# Fitting an antibody Fv to an ArsR/SmtB family transcription factor

The surface covered by the binder was mostly helical and rich in acidic side chains, with hydrophobic patches among them. It belonged to an ArsR/SmtB family transcription factor from Lactobacillales.

Target sequence: MSQDNKLIDDDRLLQKVQKIFHILSNETRLRIILSLDEQEMNVRQLEEAVGLSQSAISHQLAILRECDLVNSEKIGKTRVYRLSDDHVRGMIDTLVIHSQEQDQQE

Starting Fv: VH: QVQLKESGPGILQPSQTLSLTCSFSGFSSLINALGKSWIRQPSGKGLEWLAHINLIDTKYYNPSLKSRLKISKDTSNNQVFLKITSVDTADTATYYCVQSKVGYWGQGTSVTVSS VL: DIVLTQSPGSLAVSLGQRATISCRASESLRSEILDYLHWYQQKPGQPPKLLIYRASTRISGIPDRFSGSGSRTDFTLTINPVEADDVATYYCQQDYNKLWTFGAGTKLEIK

The two are predicted to dock like this:
């Protein structure tokens, strides 16, 4: 039992990390994440920011919520989305800054 | 190559409205849409943040100057604007446009309000 | 407004020695694990240049002799060893809320 629990925990962590990178490799989901990095938004605001339909945005938000990259809260009659926490924000901001520095060096 | 270029009137008279333009290029379309800030610096003095506009047109202003400031953008022409009403000699400064996400600054434009 | 107090206002250091610049915030700049404090270098006639973001992360291309430390309200920029090219004014800046503020600056000179 102890060995099996260790192996499952290691595989589970690796699979979670791999899934996060897979989820973030999608352009639409990355645009949603970067929009929410600017401010929290409802679906209508994300349609404006990303330029896609409400149903397409809602589908991508469901995928992002499943991986705990975004969460939501009802504020009045609307559901407002945000980055789940500062771990997510820190990761995304670091990647953007690193990538922009390399573009400037070319 | 990434560029932010400020332009303005150079010299104004007191009570006039200062209009500044930031033109930007070389950013990816993603970064290009993200928020921009205006910051000023009087000669020999420190930095003062003025305003910020984000990708969905949400606007933030320095509270001590808020009544005189108007920030706006023209996304199709890759421009951000700042207006400062009722200028005074205290508004004499170098004005910078900043791409806020990555901390990239333009070279600045000098504005003098002559008495 | 979040006030950032830098000390000293100016600093003279011999080449090869250590320079230490302090920035104190009027309230905590920490949200969960991130400290929203940044350091800029400004040389005469140039715009500010970002050196350190989020208290301690050096921007690519910034020499290892620049380092940032601290958290919450107390932050430090260290330059060790100081070189002639480091003559500049250094600013701390916060973006903890959407209303940016800067420290008053610390002018570094060579003794």

All structures and binding outcomes here were predictions, with no measurements behind them. Each mutant was built on and compared with the template, meaning the best design up to that point. Numbering runs sequentially along each chain. Binder residues are marked VH or VL, and unmarked residues are the target's.

## VH I56Q

VH I56Q was predicted to diminish binding. VH Ile56 had rested against Gln39, Met41, Gln45, Glu48 and Ala49. The glutamine made a hydrogen bond to Ser35 but lost Gln45 and Glu48, suggesting that a polar contact could not make up for the branched hydrocarbon's broader fit.

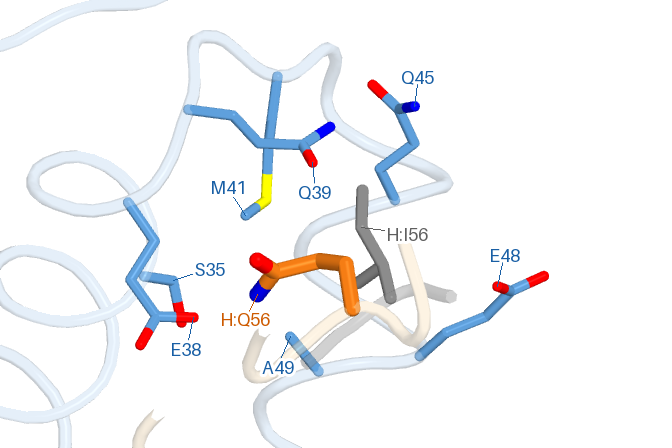
VH I56Q near Ser35, Met41, Gln45 and Glu48, with the old side chain gray, the new one orange and target residues blue. Here and below, any dashes link polar atoms that lie close in one sampled model; some don't hold up in repeat predictions, and the text doesn't count them.

## VL I59R

The VL I59R mutant was expected to be a stronger binder. Isoleucine had merely leaned on Glu101, whereas arginine kept that contact and added a salt bridge. Pairing the exposed carboxylate with a positive charge probably explained the gain, and this mutant became the template.

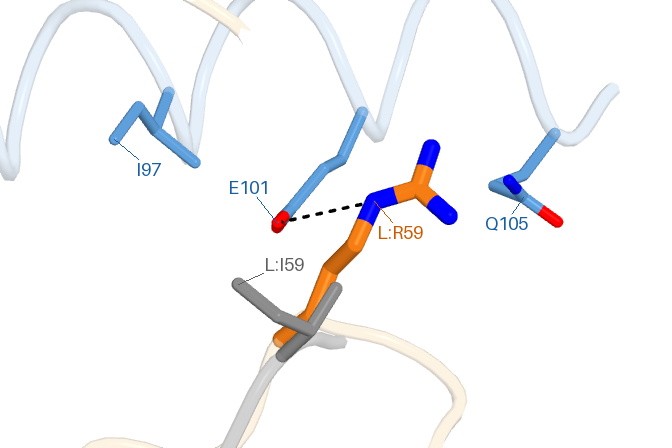
VL I59R with Ile97, Glu101 and Gln105.

## VH F27I

The calculation disfavored VH F27I. VH Phe27 only grazed Gln100 in this template, and isoleucine made no lasting contact. So small a loss hardly explained the result, though the ring may have helped shape CDR-H1.

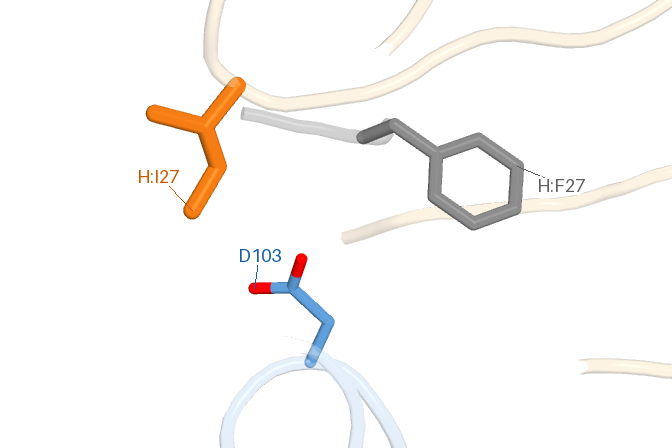
VH F27I near Asp103, with the old binder overlaid on the new pose.

## VH L34I and VL L34I

Together, VH L34I and VL L34I had a negative predicted effect. VH Ile34 still touched Glu38, while VL Ile34 kept Asp86 but lost the leucine's contact with Gly90. Branching nearer the backbone may have fitted less well, though neither replacement was tested alone.

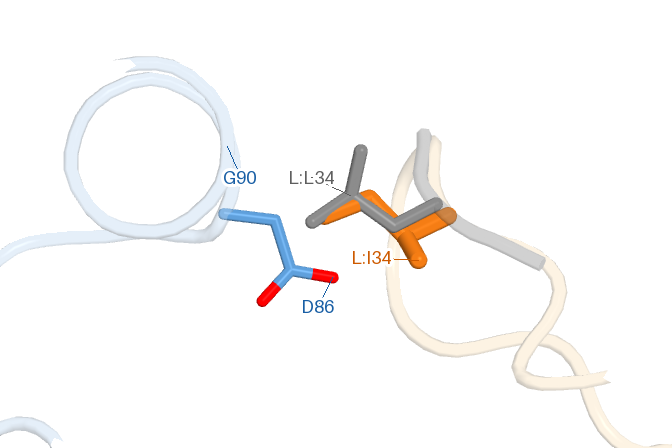
VL L34I with Asp86 and Gly90.

## VH F27S, L55V and K101L with VL R59N

Combining VH F27S, L55V and K101L with VL R59N was predicted to be strongly deleterious. VH Leu101 stayed against Val96 but could not reproduce the lysine's salt bridges to Asp37 and Asp93. VL Asn59 offered Glu101 only a neutral hydrogen bond. VH Val55 kept Ala49 while losing Ser35 and Glu38, and VH Ser27 had no steady partner. Removing two positive charges from an acidic interface was a plausible, but not isolated, cause.

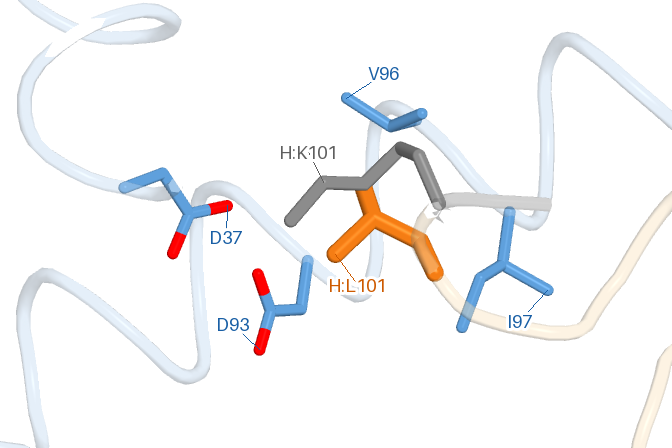
VH K101L with Asp37, Asp93, Val96 and Ile97.

## VL R59S

VL R59S was expected to give a weaker binder. The short serine lost both the salt bridge and the packing against Glu101, supporting the idea that this position benefited from reach and positive charge.

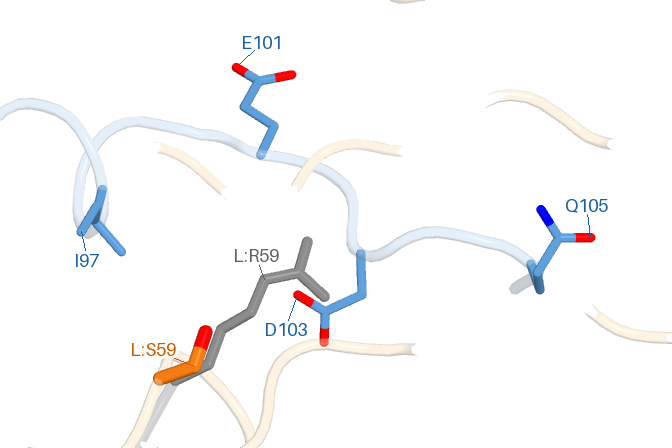
VL R59S with Ile97, Glu101, Asp103 and Gln105.

## VH L55V and VL Y36N

VH L55V with VL Y36N was predicted to boost binding. Here VH Val55 preserved the leucine's contacts with Ser35, Glu38 and Ala49, and its backbone hydrogen-bonded to Glu38. VL Asn36 gave up the tyrosine's bond to Asp86 and bonded to Arg89, which the ring had only rested against. VL Ser31 also gained a bond to Arg89. The smaller side chains may have let these polar groups meet, and both were carried forward without either earning sole credit.

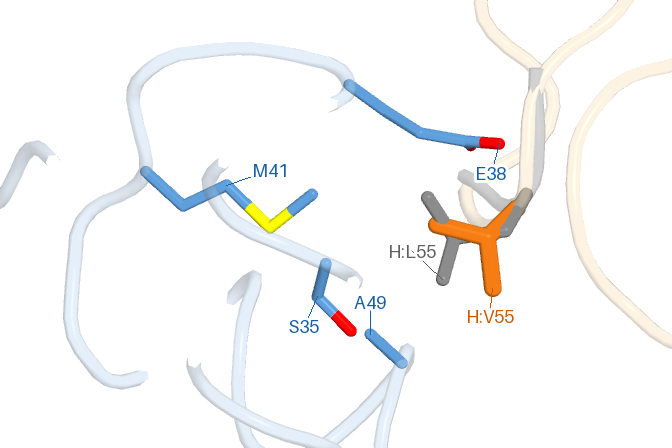
VH L55V with Ser35, Glu38, Met41 and Ala49.

## VL Y53F and R54T

The predicted effect of VL Y53F plus R54T was negative. VL Phe53 kept the ring's contact with Ile97 and added Thr94, but VL Thr54 lost the arginine's salt bridge to Asp93. The missing charge pair seemed the likelier cause.

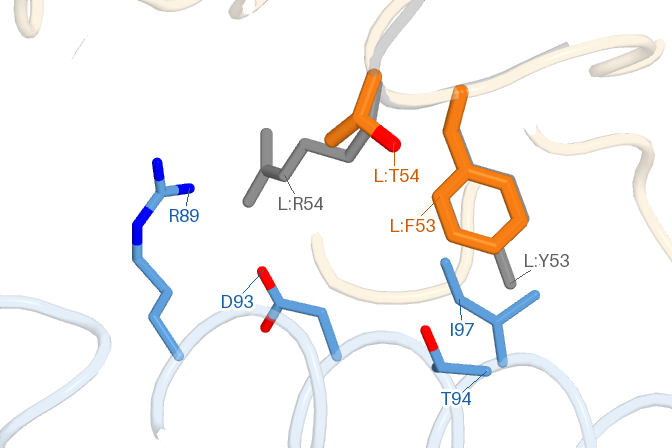
VL Y53F and R54T with Arg89, Asp93, Thr94 and Ile97.

## VH N54D

VH N54D was predicted to be deleterious. VH Asn54 had lain against Glu38 and hydrogen-bonded to Gln39. Aspartate, although similar in shape, lost that bond and put a negative charge beside Glu38, where it was probably repelled.

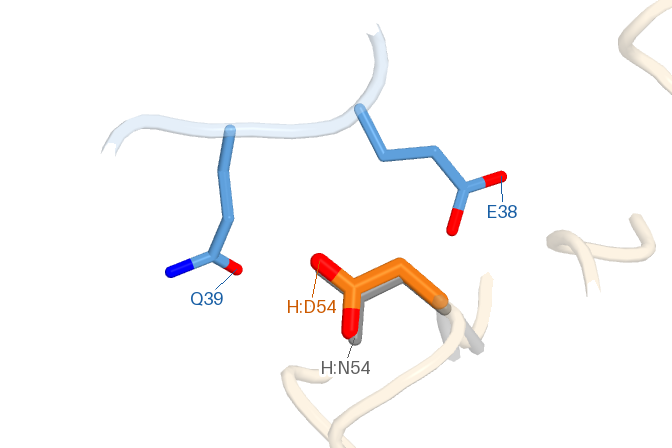
VH N54D with Glu38 and Gln39.

## VH A33V and VL S31T

VH A33V with VL S31T was predicted to be neutral. VH Val33 only brushed Arg31, where alanine had made no steady contact. VL Thr31 retained a hydroxyl and the serine's bonds to Asp86 and Arg89. Nearby VL Glu32 and VL Ile33 gained backbone bonds to Asp86, without a net benefit, so the template stayed.

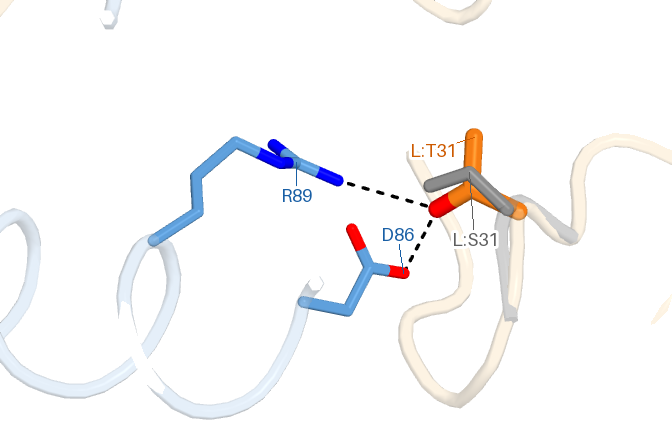
VL S31T with Asp86 and Arg89.

## VH N54T with VL S31L, Y53T and R59G

The mutant carrying VH N54T with VL S31L, Y53T and R59G was expected to be a much weaker binder. VH Thr54 still bonded to Gln39 but no longer touched Glu38. VL Leu31 had no hydroxyl for Asp86 and Arg89, VL Thr53 scarcely reached Ile97, and VL Gly59 lost Glu101 entirely. These scattered losses probably added up.

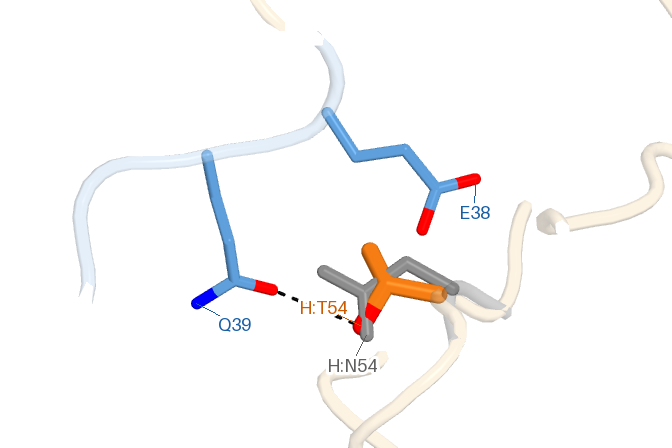
VH N54T with Glu38 and Gln39.

## VL K98R

VL K98R left predicted binding about the same and was not kept. Lysine had bonded to the Glu38 backbone. Arginine did too, while also reaching the Asp37 backbone and resting on Glu38, so extra contacts did not guarantee a gain.

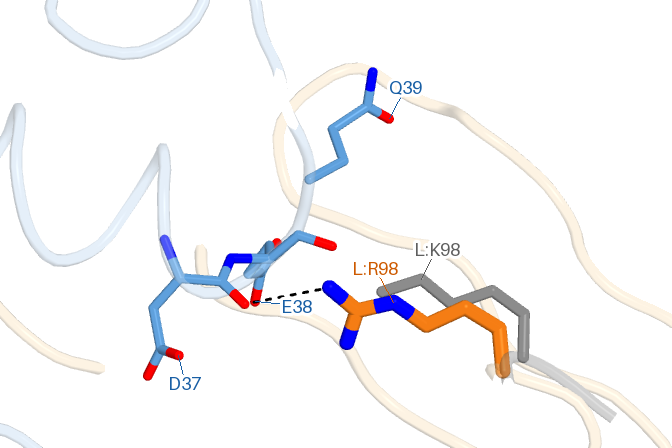
VL K98R with Asp37, Glu38 and Gln39.

## VH K36R

The predicted effect of VH K36R was negligible, and the template remained. The charge was conserved, and neither side chain steadily touched the target.

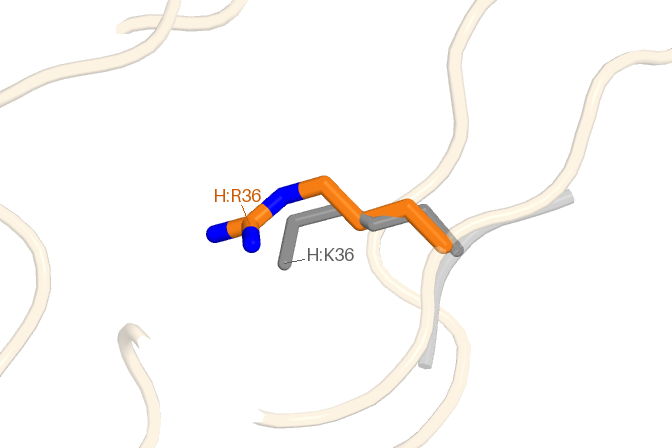
VH K36R, with no target residue close enough to draw.

## VH G35H with VL L34G, R54N and S60K

VH G35H with VL L34G, R54N and S60K was heavily disfavored by the calculation. In the template, the backbones of VH Gly35, VL Leu34 and VL Ser60 had bonded to Glu38, Asp86 and Glu101, respectively, and VL Arg54 had paired with Asp93. The mutant could not be placed reliably on the target, so its contacts were unknown. Disturbing several anchors at once may have been responsible.

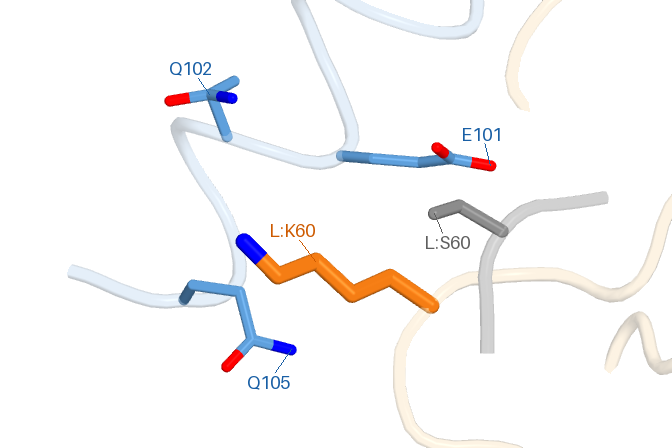
VL S60K with Glu101, Gln102 and Gln105.

## VH K36R, G103S and Y104F with VL S31T

The calculation favored VH K36R, G103S and Y104F together with VL S31T, and all four entered the template. VH Phe104 settled against Gln104, which the tyrosine had only skimmed. VH positions 36 and 103 made no steady contact before or after. VL Thr31 kept the bonds to Asp86 and Arg89, and neighboring backbone bonds to Asp86 appeared again, while VL Lys98 lost its bond to Glu38. The earlier neutral results with VH K36R and VL S31T pointed toward the CDR-H3 replacements, but did not isolate them.

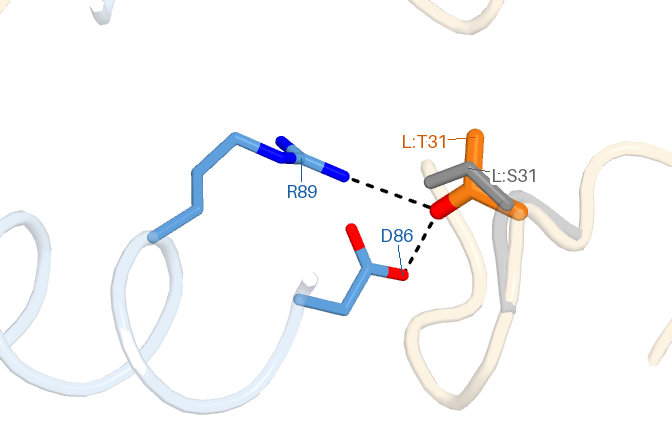
VL S31T with Asp86 and Arg89.

## VH T58L and VL R59I

VH T58L paired with VL R59I was predicted to weaken binding. VH Leu58 touched Gln39 but lacked the threonine's hydrogen bond, and VH Asn54 lost its own bond there, although VH Tyr60 gained one. VL Ile59 lost Glu101 and only just reached Ile97. Both replacements traded polar interactions for hydrocarbon, apparently a poor exchange at these spots.

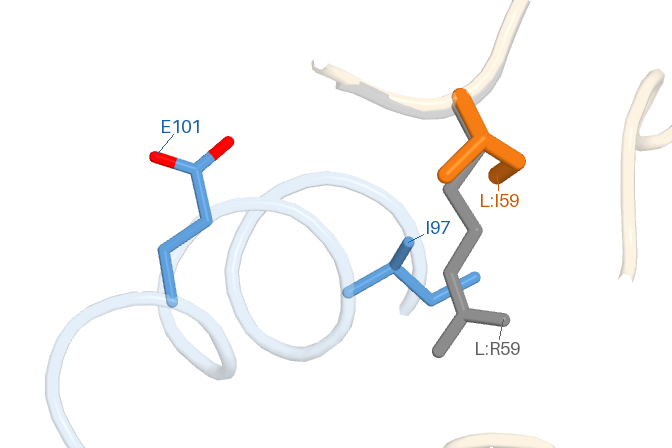
VL R59I with Ile97 and Glu101.

## VH L30K

VH L30K was predicted to diminish binding sharply. The leucine had nestled against the target's Leu30 and Leu34. Lysine instead lay along Glu27 and Arg31, forming a salt bridge with Glu27, while VH Ser29 lost its bonds to Arg31. The new charge pair apparently could not repay the loss of hydrophobic packing and those bonds.

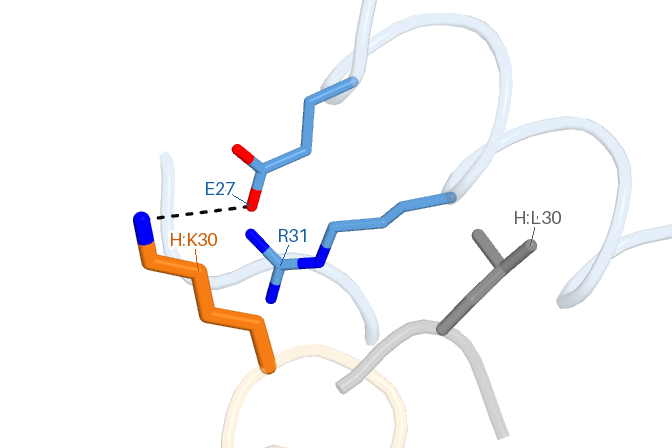
VH L30K with Glu27 and Arg31, the old binder overlaid on the new pose.

## VH I56T and VL Y53F

VH I56T with VL Y53F had a strongly negative predicted effect. VH Thr56 bonded to Gln39 and touched Met41, but lost Gln45, Glu48 and Ala49. VL Phe53 met Ile97 just as tyrosine had. As with VH I56Q, a polar residue covered less of the patch, making VH I56T the likelier cause.

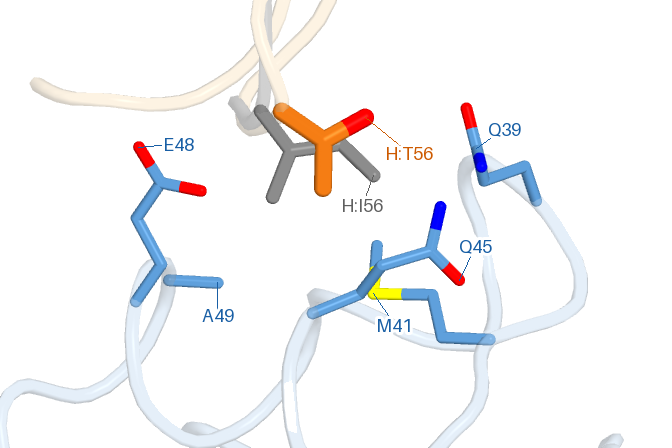
VH I56T with Gln39, Met41, Gln45, Glu48 and Ala49.

## The resulting design and the target's preferences

The best design carried VH K36R, L55V, G103S and Y104F with VL S31T, Y36N and I59R. It was expected to be a far stronger binder than the starting Fv, and its interface was modelled with confidence.

Final Fv: VH: QVQLKESGPGILQPSQTLSLTCSFSGFSSLINALGRSWIRQPSGKGLEWLAHINVIDTKYYNPSLKSRLKISKDTSNNQVFLKITSVDTADTATYYCVQSKVSFWGQGTSVTVSS VL: DIVLTQSPGSLAVSLGQRATISCRASESLRTEILDNLHWYQQKPGQPPKLLIYRASTRRSGIPDRFSGSGSRTDFTLTINPVEADDVATYYCQQDYNKLWTFGAGTKLEIK

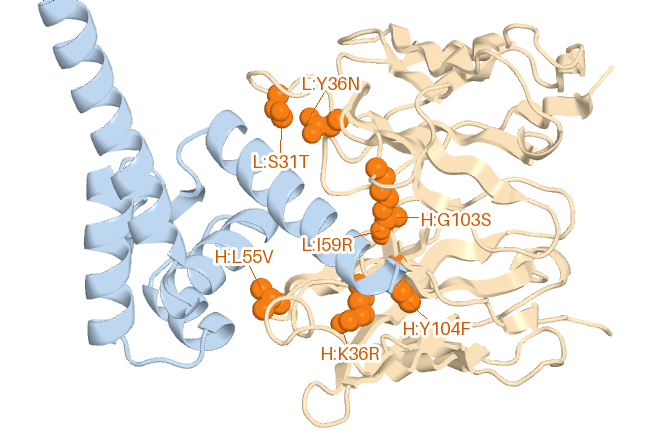
The whole final complex, with the target pale blue, the binder pale orange and side chains that differ from the start as orange spheres.

The predictions favored positive charges that directly met target acids. The clearest was VL Arg59 at Glu101. VH Lys101 at Asp37 and Asp93, and VL Arg54 at Asp93, also looked important, although they were only replaced in combinations.

The greasy patches were best served by aliphatic side chains: VH Leu30 against the target's Leu30 and Leu34, and VH Ile56, beside VH Val55, around Met41 and Ala49. Small neutral polar residues suited the rest, with VH Asn54 and VH Thr58 at Gln39, serine or threonine at VL 31 for Asp86 and Arg89, and VL Asn36 at Arg89.

The calculations argued against an acid next to Glu38, polar or charged replacements at VH 30 and VH 56, and giving up established salt bridges.